Side-chain swaps in a minibinder against a SelT/SelW/SelH family protein

The site poses a mixed chemical problem: its helices and loops present hydrocarbon and aromatic side chains among charged and polar ones, so a binder has to cover the former while accommodating the latter. The target is a SelT/SelW/SelH family protein from a Planctomycetota bacterium, and the binder is a helical miniprotein of 82 residues. Every structure and binding outcome here is a computer prediction, with nothing measured.

Target sequence: MQTLTSKLESKRDRIASPGPGALQRDKPPVSIEYCVPGNYERIATALAEAIEASLGESPELVPSRDGVFEVSVHGRVVFSKRACSRFPDQEEIFYHLRQL

Starting binder sequence: QQQQQQELLAKLSKKERKKVMKEFREAFSFFMQIFRRIIRQAFKAGDKAAVEKALKKFRKLQAEFYEDFLEELKKLAKKKKD

Predicted structure:
């Protein structure tokens, strides 16, 4: 809803108040959440290696369940297997990395 | 392992076979795209050791990929056993 026109955007407090320091700062810009059973771990590991070669920083690998394969950049999901009902093309991922 | 794969696939319903094969083909295609990218980057850099490392890793991961697929088929076939 829109209260930003009133007095202050007062409770974007999570933005305006950086909190106790550097909690957010240690996270890699890319994360890969992947289903551990099956082939997804091997795919996630290979993708992480390719991303590290491209960015110089390894993605966070997040083990998961239920057929999940999701890639996020700065906390924003850029690909979800659940949403697309398929694995990505590699360019769907690397396109977003070039925007960094 | 090819014969075992076919026997396990035969135990699945037609709908389940199509779904599991679709997922396998798409996952494998993506894996191959990633691998080609890694190899291409190493090759462009002129890094012969990196190319050999990537090929060795590819062979290992490919073998594990097929074994994991076979295990997934075993799980699906077991659920459908009456």
């Amino acid at each position: 809803m829109q209260t930003l026109t009133s007095k202050l955007e007062s409770k974007r407090d999570r933005i305006a108040s950086p909190g106790p320091g550097a909690l957010q700062r240690d996270k890699p810009p890319v994360s890969i959440e992947y289903c551990v059973p099956g082939n997804y771990e091997r795919i996630a590991t290979a993708l992480a290696e390719a991303i590290e070669a491209s960015l110089g920083e390894s993605p966070e690998l997040v083990p998961s369940r239920d057929g999940v394969f999701e890639v996020s950049v700065h906390g924003r999901v850029v690909f979800s297997k659940r949403a697309c009902s398929r694995f990505p093309d590699q360019e769907e991922i690397f396109y977003h990395l070039r925007q960094l | 392992q090819q014969q075992q794969q076919q026997e396990l696939l035969a135990k699945l319903s037609k709908k389940e076979r199509k779904k599991v094969m679709k997922e396998f083909r798409e996952a494998f295609s993506f894996f191959m795209q990633i691998f080609r990218r890694i190899i291409r980057q190493a090759f462009k850099a002129g890094d012969k050791a990196a190319v050999e490392k990537a090929l060795k890793k590819f062979r290992k991961l490919q073998a594990e990929f097929y074994e994991d697929f076979l295990e997934e088929l075993k799980k699906l076939a077991k659920k459908k056993k009456d």

In the starting model, binder helix 2 lies against a nonpolar patch formed by the target's I43, A46, L47, F69 and F87, while helix 3 passes the target's R42 and E49. All swaps are in the binder. Each trial is made on, and compared with, the reference, which is the best design so far and initially the starting sequence.

Trial 1. F30V ranks far lower. Binder F30, in helix 2, nestles among the target's I43, L47, F69 and the stretch from F87 to Q90. The valine variant has no reliable docked structure. A short, branched side chain probably cannot fill the space that the ring occupies.

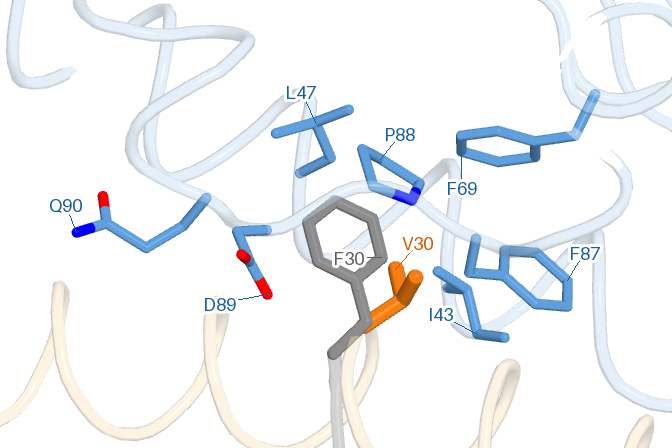
F30V laid onto the reference pose near target I43, L47, F69 and F87 to Q90, with the old side chain gray, the new one orange and target residues blue. Each close-up shows one of several predicted models, with close polar atoms joined by dashes; some don't hold up in repeat predictions, and the text doesn't count them.

Trial 2. E64R leaves the ranking about the same and is not kept. In helix 3, binder E64 rests against target R42 and forms a salt bridge with it. Arginine keeps the packing but puts like charges close together. That this costs so little suggests the salt bridge from position 64 is dispensable.

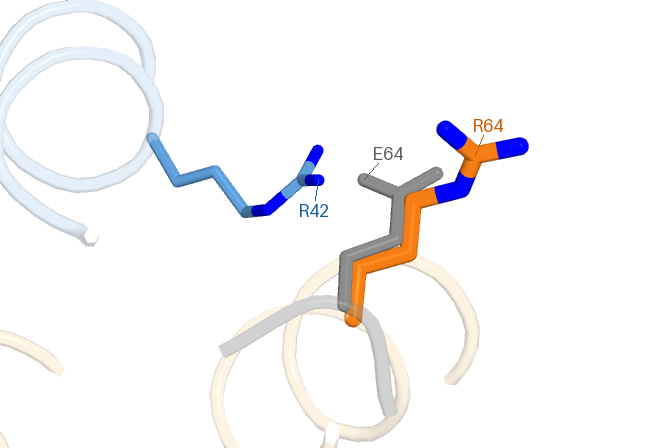
E64R beside target R42.

Trial 3. I34F is predicted to destabilize the complex severely. Binder I34, one helical turn from F30, packs against target A46 and L47, whereas the phenylalanine variant cannot be placed with confidence. Both side chains are hydrophobic, so the likely problem is fitting a broad, rigid ring against the target helix.

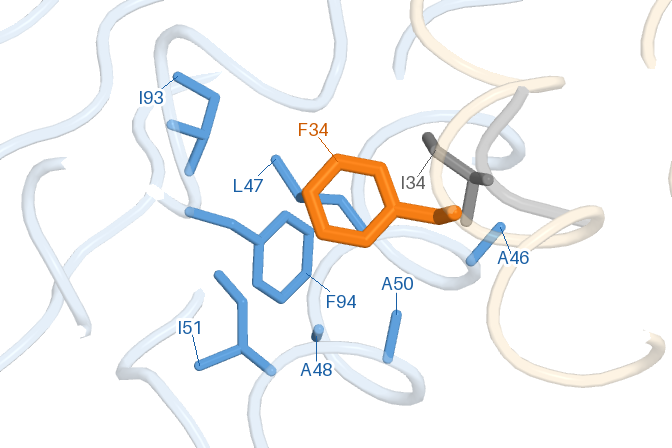
I34F overlaid on the reference pose, with target A46, L47, A50, I93 and F94.

Trial 4. A27W underperforms by a wide margin in silico. The methyl group of binder A27, in helix 2, sits against target F87. With tryptophan there is no dependable binding pose, plausibly because the indole needs more room than this gap offers.

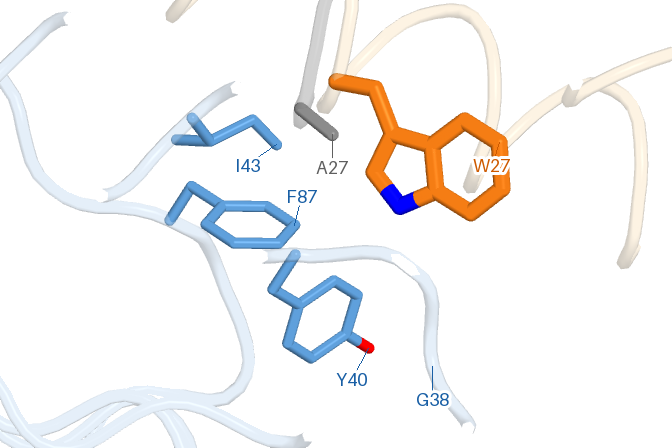
A27W among target G38, Y40, I43 and F87.

Trial 5. A27F/Q33H/D68E ranks far below the reference. Originally, binder A27 touches target F87, Q33 hydrogen-bonds to target D89 and the Q90 backbone, and D68 pairs with target R42. The variant's placement is too uncertain to assign new contacts. Crowding at 27 would agree with trial 4, but the other swaps may also contribute.

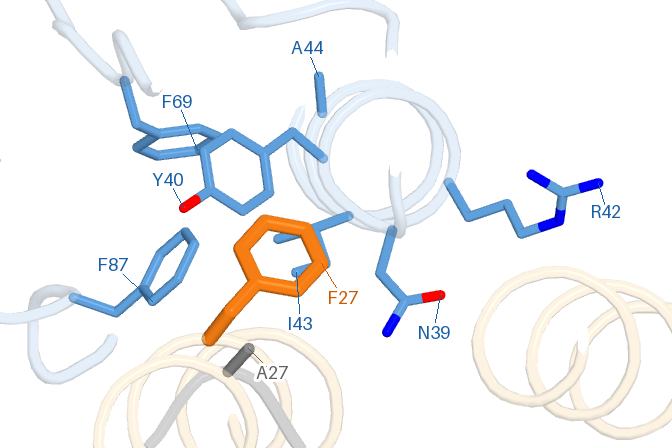
A27F set onto the reference pose near target Y40, I43, F69 and F87.

Trial 6. Q33N/I38Y/K75W is computed to be strongly unfavorable. Asparagine shortens the reach of binder Q33 toward target D89 and Q90, and tyrosine adds bulk where binder I38 meets target E49 and A50. K75, in helix 3, has no consistent target contact to lose. No trustworthy complex emerges, and the effects cannot be separated.

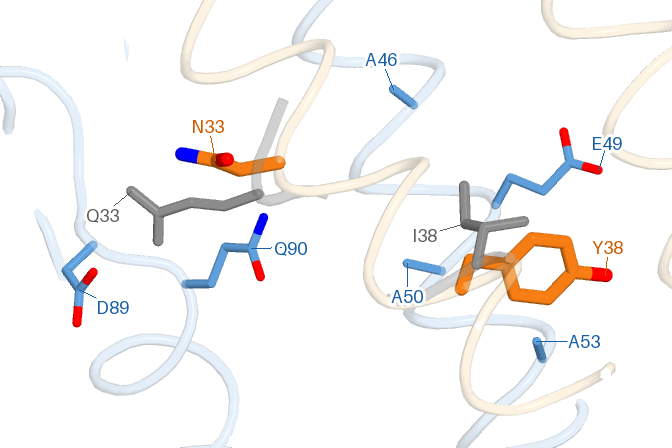
I38Y and Q33N, with target A46, E49, A50, A53, D89 and Q90.

Trial 7. With Q33H/R37W/F65L, predicted affinity decreases sharply. Binder Q33 and R37 both hydrogen-bond to target Q90, R37 also leans on target F94, and binder F65 covers target I43. The variant yields no credible pose. Disturbing both partners of Q90 may be costly, though the loss of the ring at 65 could matter too.

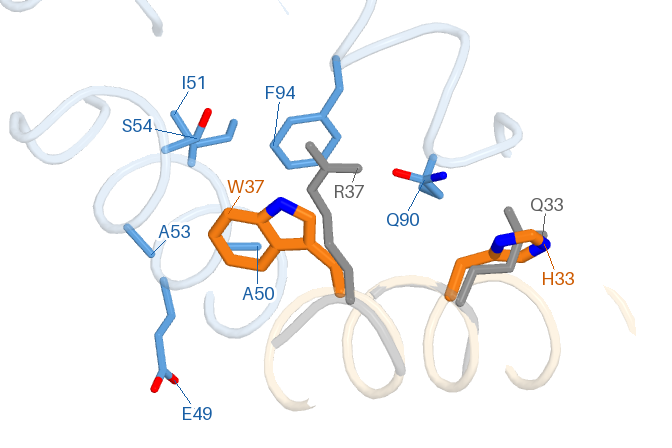
R37W and Q33H superposed on the reference pose near target A50, S54, Q90 and F94.

Trial 8. A27G/F69Y ranks higher and becomes the reference. Where alanine packed on target F87, binder G27 only grazes I43 and F87. Binder position 69, in helix 3, goes from no steady contact to a light touch on target N39, and binder F65 gains packing on target R42. Removing the methyl may let the helices settle differently, but neither swap is tested alone.

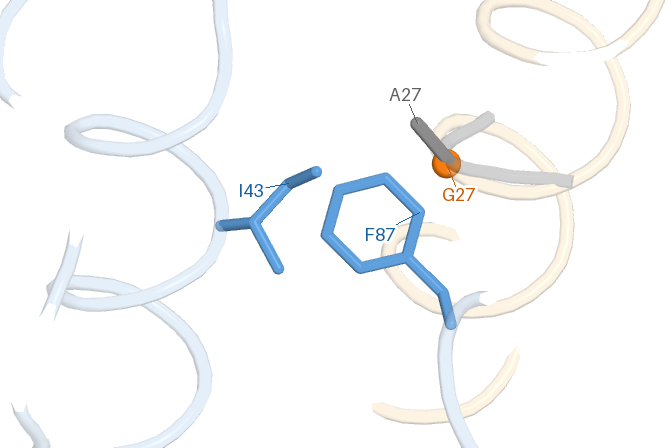
A27G next to target I43 and F87.

Trial 9. R37E/Q41M/K57H is heavily disfavored in the prediction. Binder R37 bonds to target Q90 and packs on F94, Q41 skims target A50, A53 and S54, and K57 forms a salt bridge with target E49. Glutamate at 37 might seem suited to the nearby target R98, yet the variant does not dock convincingly. Giving up two long, basic side chains and their polar contacts may outweigh any such benefit.

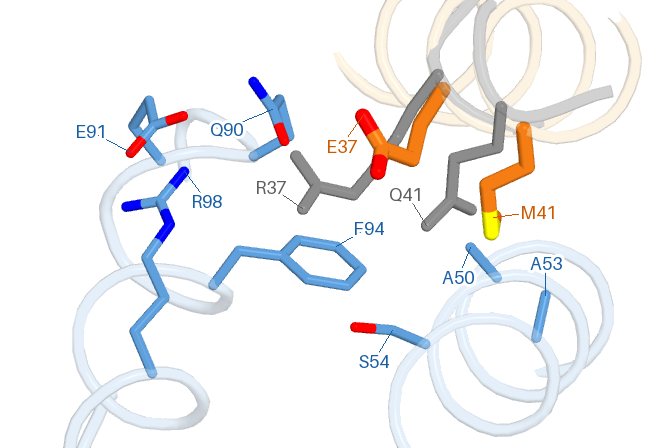
R37E and Q41M placed on the reference pose, with target A50, A53, S54, Q90, F94 and R98.

Trial 10. Q33K ranks lower. The amide of binder Q33 hydrogen-bonds to target D89 and the Q90 backbone, while lysine merely brushes both residues. A positive charge near an aspartate looks attractive, but this spot appears to reward the amide's hydrogen-bond geometry more.

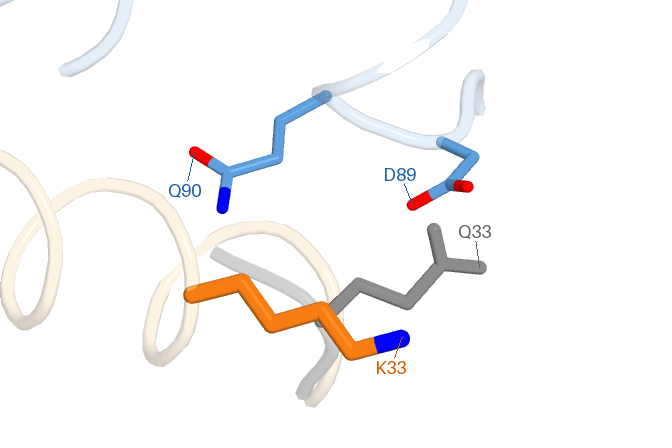
Q33K beside target D89 and Q90.

Trial 11. L61E is predicted to stabilize the complex and is carried forward. In the reference, binder L61 of helix 3 makes only marginal contact with target R42. Glutamate forms a salt bridge with that arginine. As this is a lone swap, the new charge pair is the likely source of the gain.

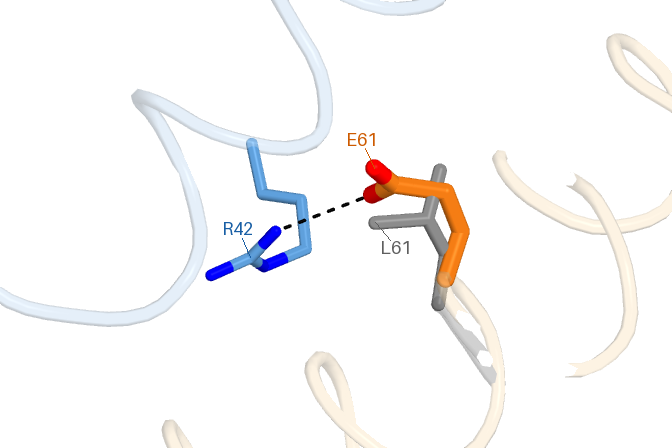
L61E with target R42.

Trial 12. E23R/I34L falls far down the ranking. Binder E23, in helix 2, hydrogen-bonds to target Y40 and pairs with target K81. Arginine does neither and only grazes Y40 and F87, while binder L34 retains the packing on target A46 and L47. Elsewhere, binder F31 loses target I43 and binder R37 loses its bond to Q90. The contacts point toward the charge reversal, without isolating it.

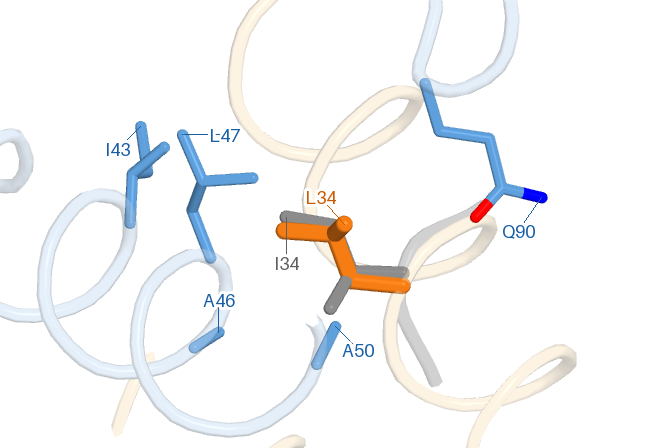
I34L among target I43, A46, L47, A50 and Q90.

Trial 13. E23F/K57Y underperforms badly in silico. Aromatic rings replace the binder's charged partners for target K81 and E49, and no reliable pose is found. Neither ring can form a salt bridge, which is a plausible cause, although the share of each swap is unknown.

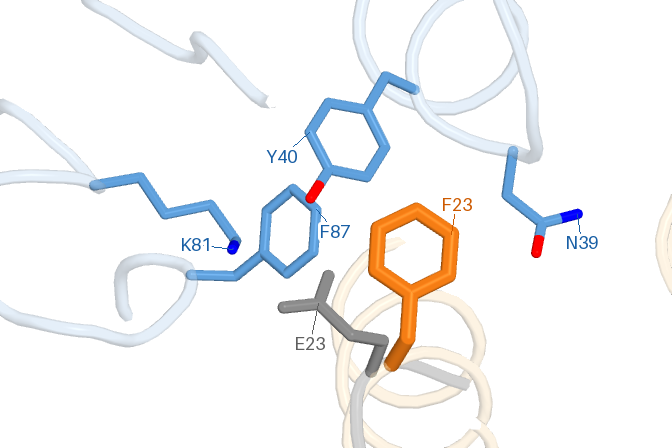
E23F laid over the reference pose near target N39, Y40, K81 and F87.

Trial 14. F30M brings a large decrease in predicted affinity. Methionine still reaches the target's I43, L47, F69, F87 and P88, but not D89 or Q90. The binder shifts, and its F31 comes away from target R42, I43 and A46. Together with trial 1, this suggests that position 30 needs the shape of a ring as well as hydrophobicity.

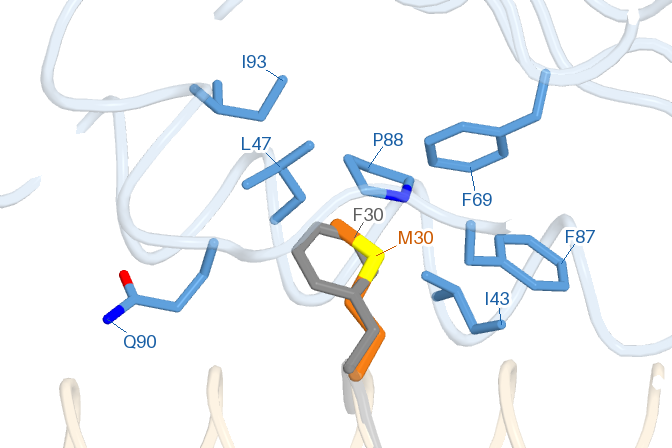
F30M surrounded by target I43, L47, F69, F87, P88, Q90 and I93.

Trial 15. F30Y/R37L/F65K is computed to be highly unfavorable. Tyrosine adds a hydroxyl in the largely nonpolar pocket of binder F30, and leucine cannot make R37's hydrogen bond to target Q90. Lysine puts a positive charge where binder F65 packs on target N39, R42 and I43. The variant has no well-defined pose, and any of these swaps could be responsible.

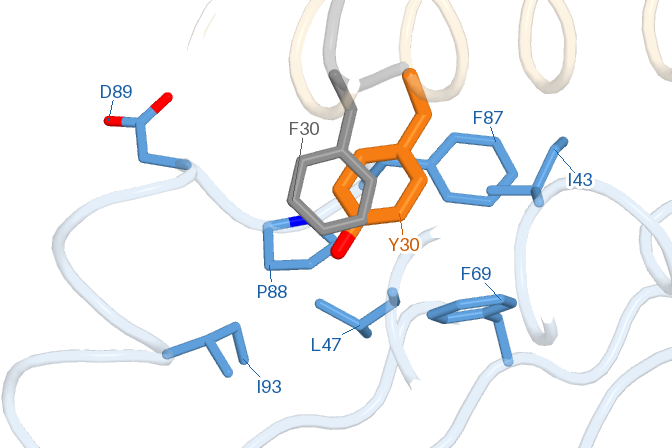
F30Y with target I43, L47, F69, F87, P88, D89 and I93.

Trial 16. I34L/E64L/E72F outperforms the reference in silico and replaces it. Binder L34 keeps target A46 and L47 and adds A50. L64 gives up the salt bridge to target R42 but still packs there, consistent with trial 2. In helix 3, F72 lies against target G38 and N39, where glutamate hardly reached G38. Binder E23 gains packing on target Y40, while binder F31 loses I43 and binder F65 loses N39. Broader nonpolar coverage may explain the net gain, with no single swap established as its cause. Leucine's tolerance here further implicates E23R in trial 12.

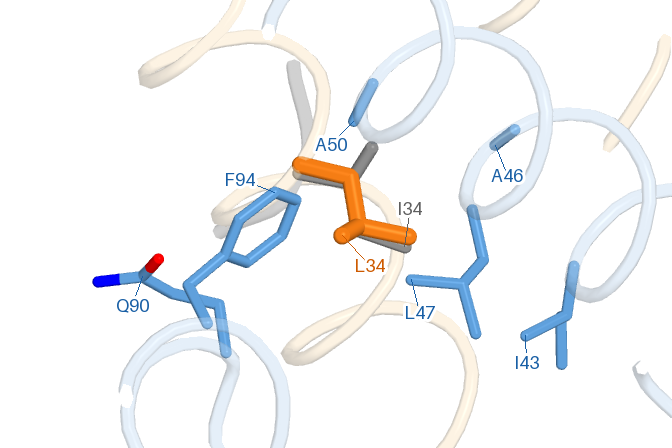
I34L near target I43, A46, L47, A50, Q90 and F94.

Trial 17. R25K is computed to be essentially neutral, and the reference stays. Binder position 25, in helix 2, makes no steady target contact with either side chain. Exchanging one positive residue for another away from the interface would be expected to matter little.

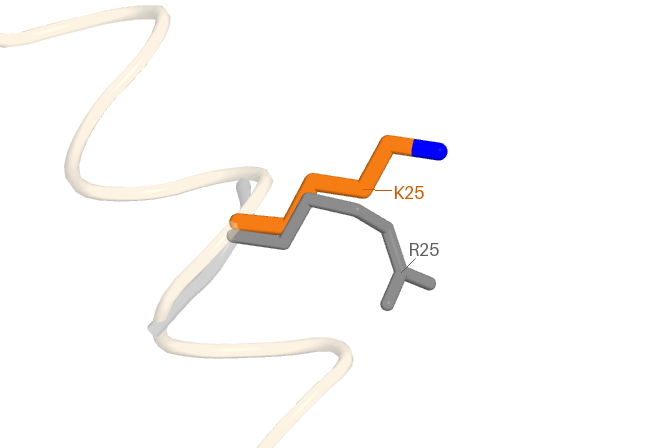
R25K, with no target residue close enough to be drawn.

Trial 18. E23D/G27V/L64Q is predicted to destabilize the complex. Binder D23 keeps the hydrogen bond to target Y40 and touches F87, but lacks the K81 salt bridge. V27 now packs on target I43 and F87, and Q64 still rests on target R42. Binder E26 gains contacts with F87, while binder F31 loses R42 and A46. Valine may wedge the surfaces apart, in line with the other enlargements at 27, but this remains an inference.

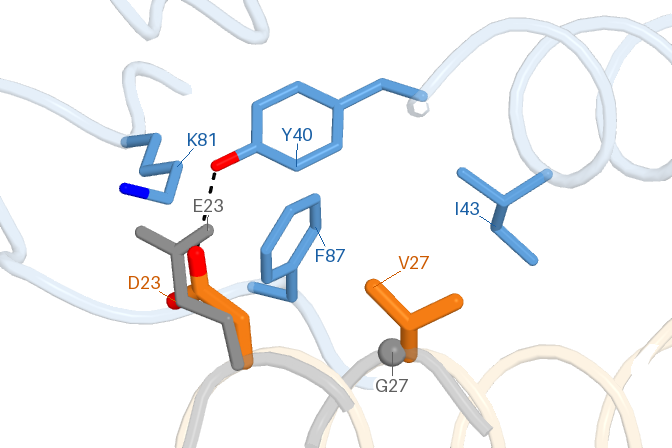
E23D and G27V beside target Y40, I43, K81 and F87.

Trial 19. E23D/F58Q ranks about level with the reference and is not adopted. Binder D23 reproduces glutamate's hydrogen bond and packing with target Y40 and its salt bridge to K81. Position 58, in helix 3, has no regular target contact before or after. The shorter acid appears adequate, which shifts suspicion in trial 18 toward the accompanying swaps.

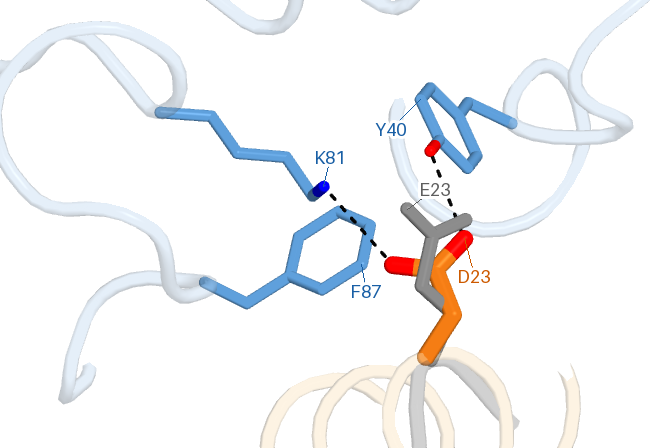
E23D with target Y40, K81 and F87.

The best design overall comes from trial 16 and carries A27G/I34L/L61E/E64L/F69Y/E72F. It ranks far higher than the start, and its interface is predicted with confidence.

Final binder sequence: QQQQQQELLAKLSKKERKKVMKEFREGFSFFMQLFRRIIRQAFKAGDKAAVEKALKKFRKEQALFYEDYLEFLKKLAKKKKD

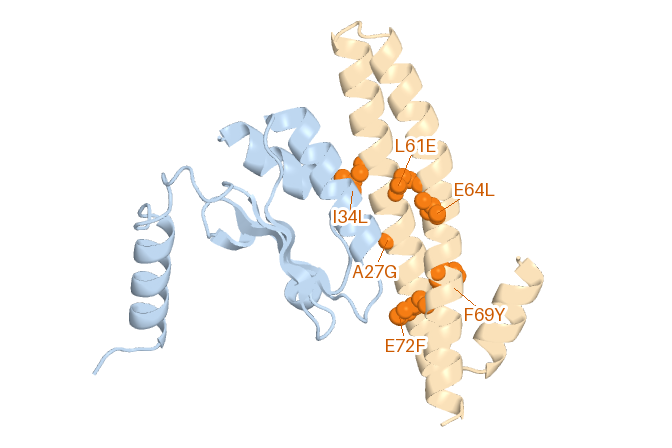
The whole final complex, with the target pale blue, the binder pale orange and the side chains that differ from the start as orange spheres.

Against this target, the predictions favor a closely fitted nonpolar center on binder helix 2. Position 30 wants phenylalanine in the pocket around target I43, L47 and F69, where valine and methionine rank far lower. Position 34 suits leucine or isoleucine over target A46 and L47, and position 27 suits glycine or alanine facing target F87. Bulky rings at 27 and 34 are best avoided.

Around that center, the predictions favor specific polar partners: an acid at binder 23 for target Y40 and K81, glutamine rather than lysine at 33 for target D89 and Q90, and glutamate at 61 for target R42. Position 64 needs no negative charge. The best design also retains R37 against target Q90 and F94, K57 against E49, F65 against R42 and I43, and D68 against R42, and adds F72 over G38 and N39. These positions change only in combination, so their individual worth is less certain. Matching a nearby charge appears to pay when a salt bridge actually forms, and to be a poor trade when it displaces established hydrogen bonds.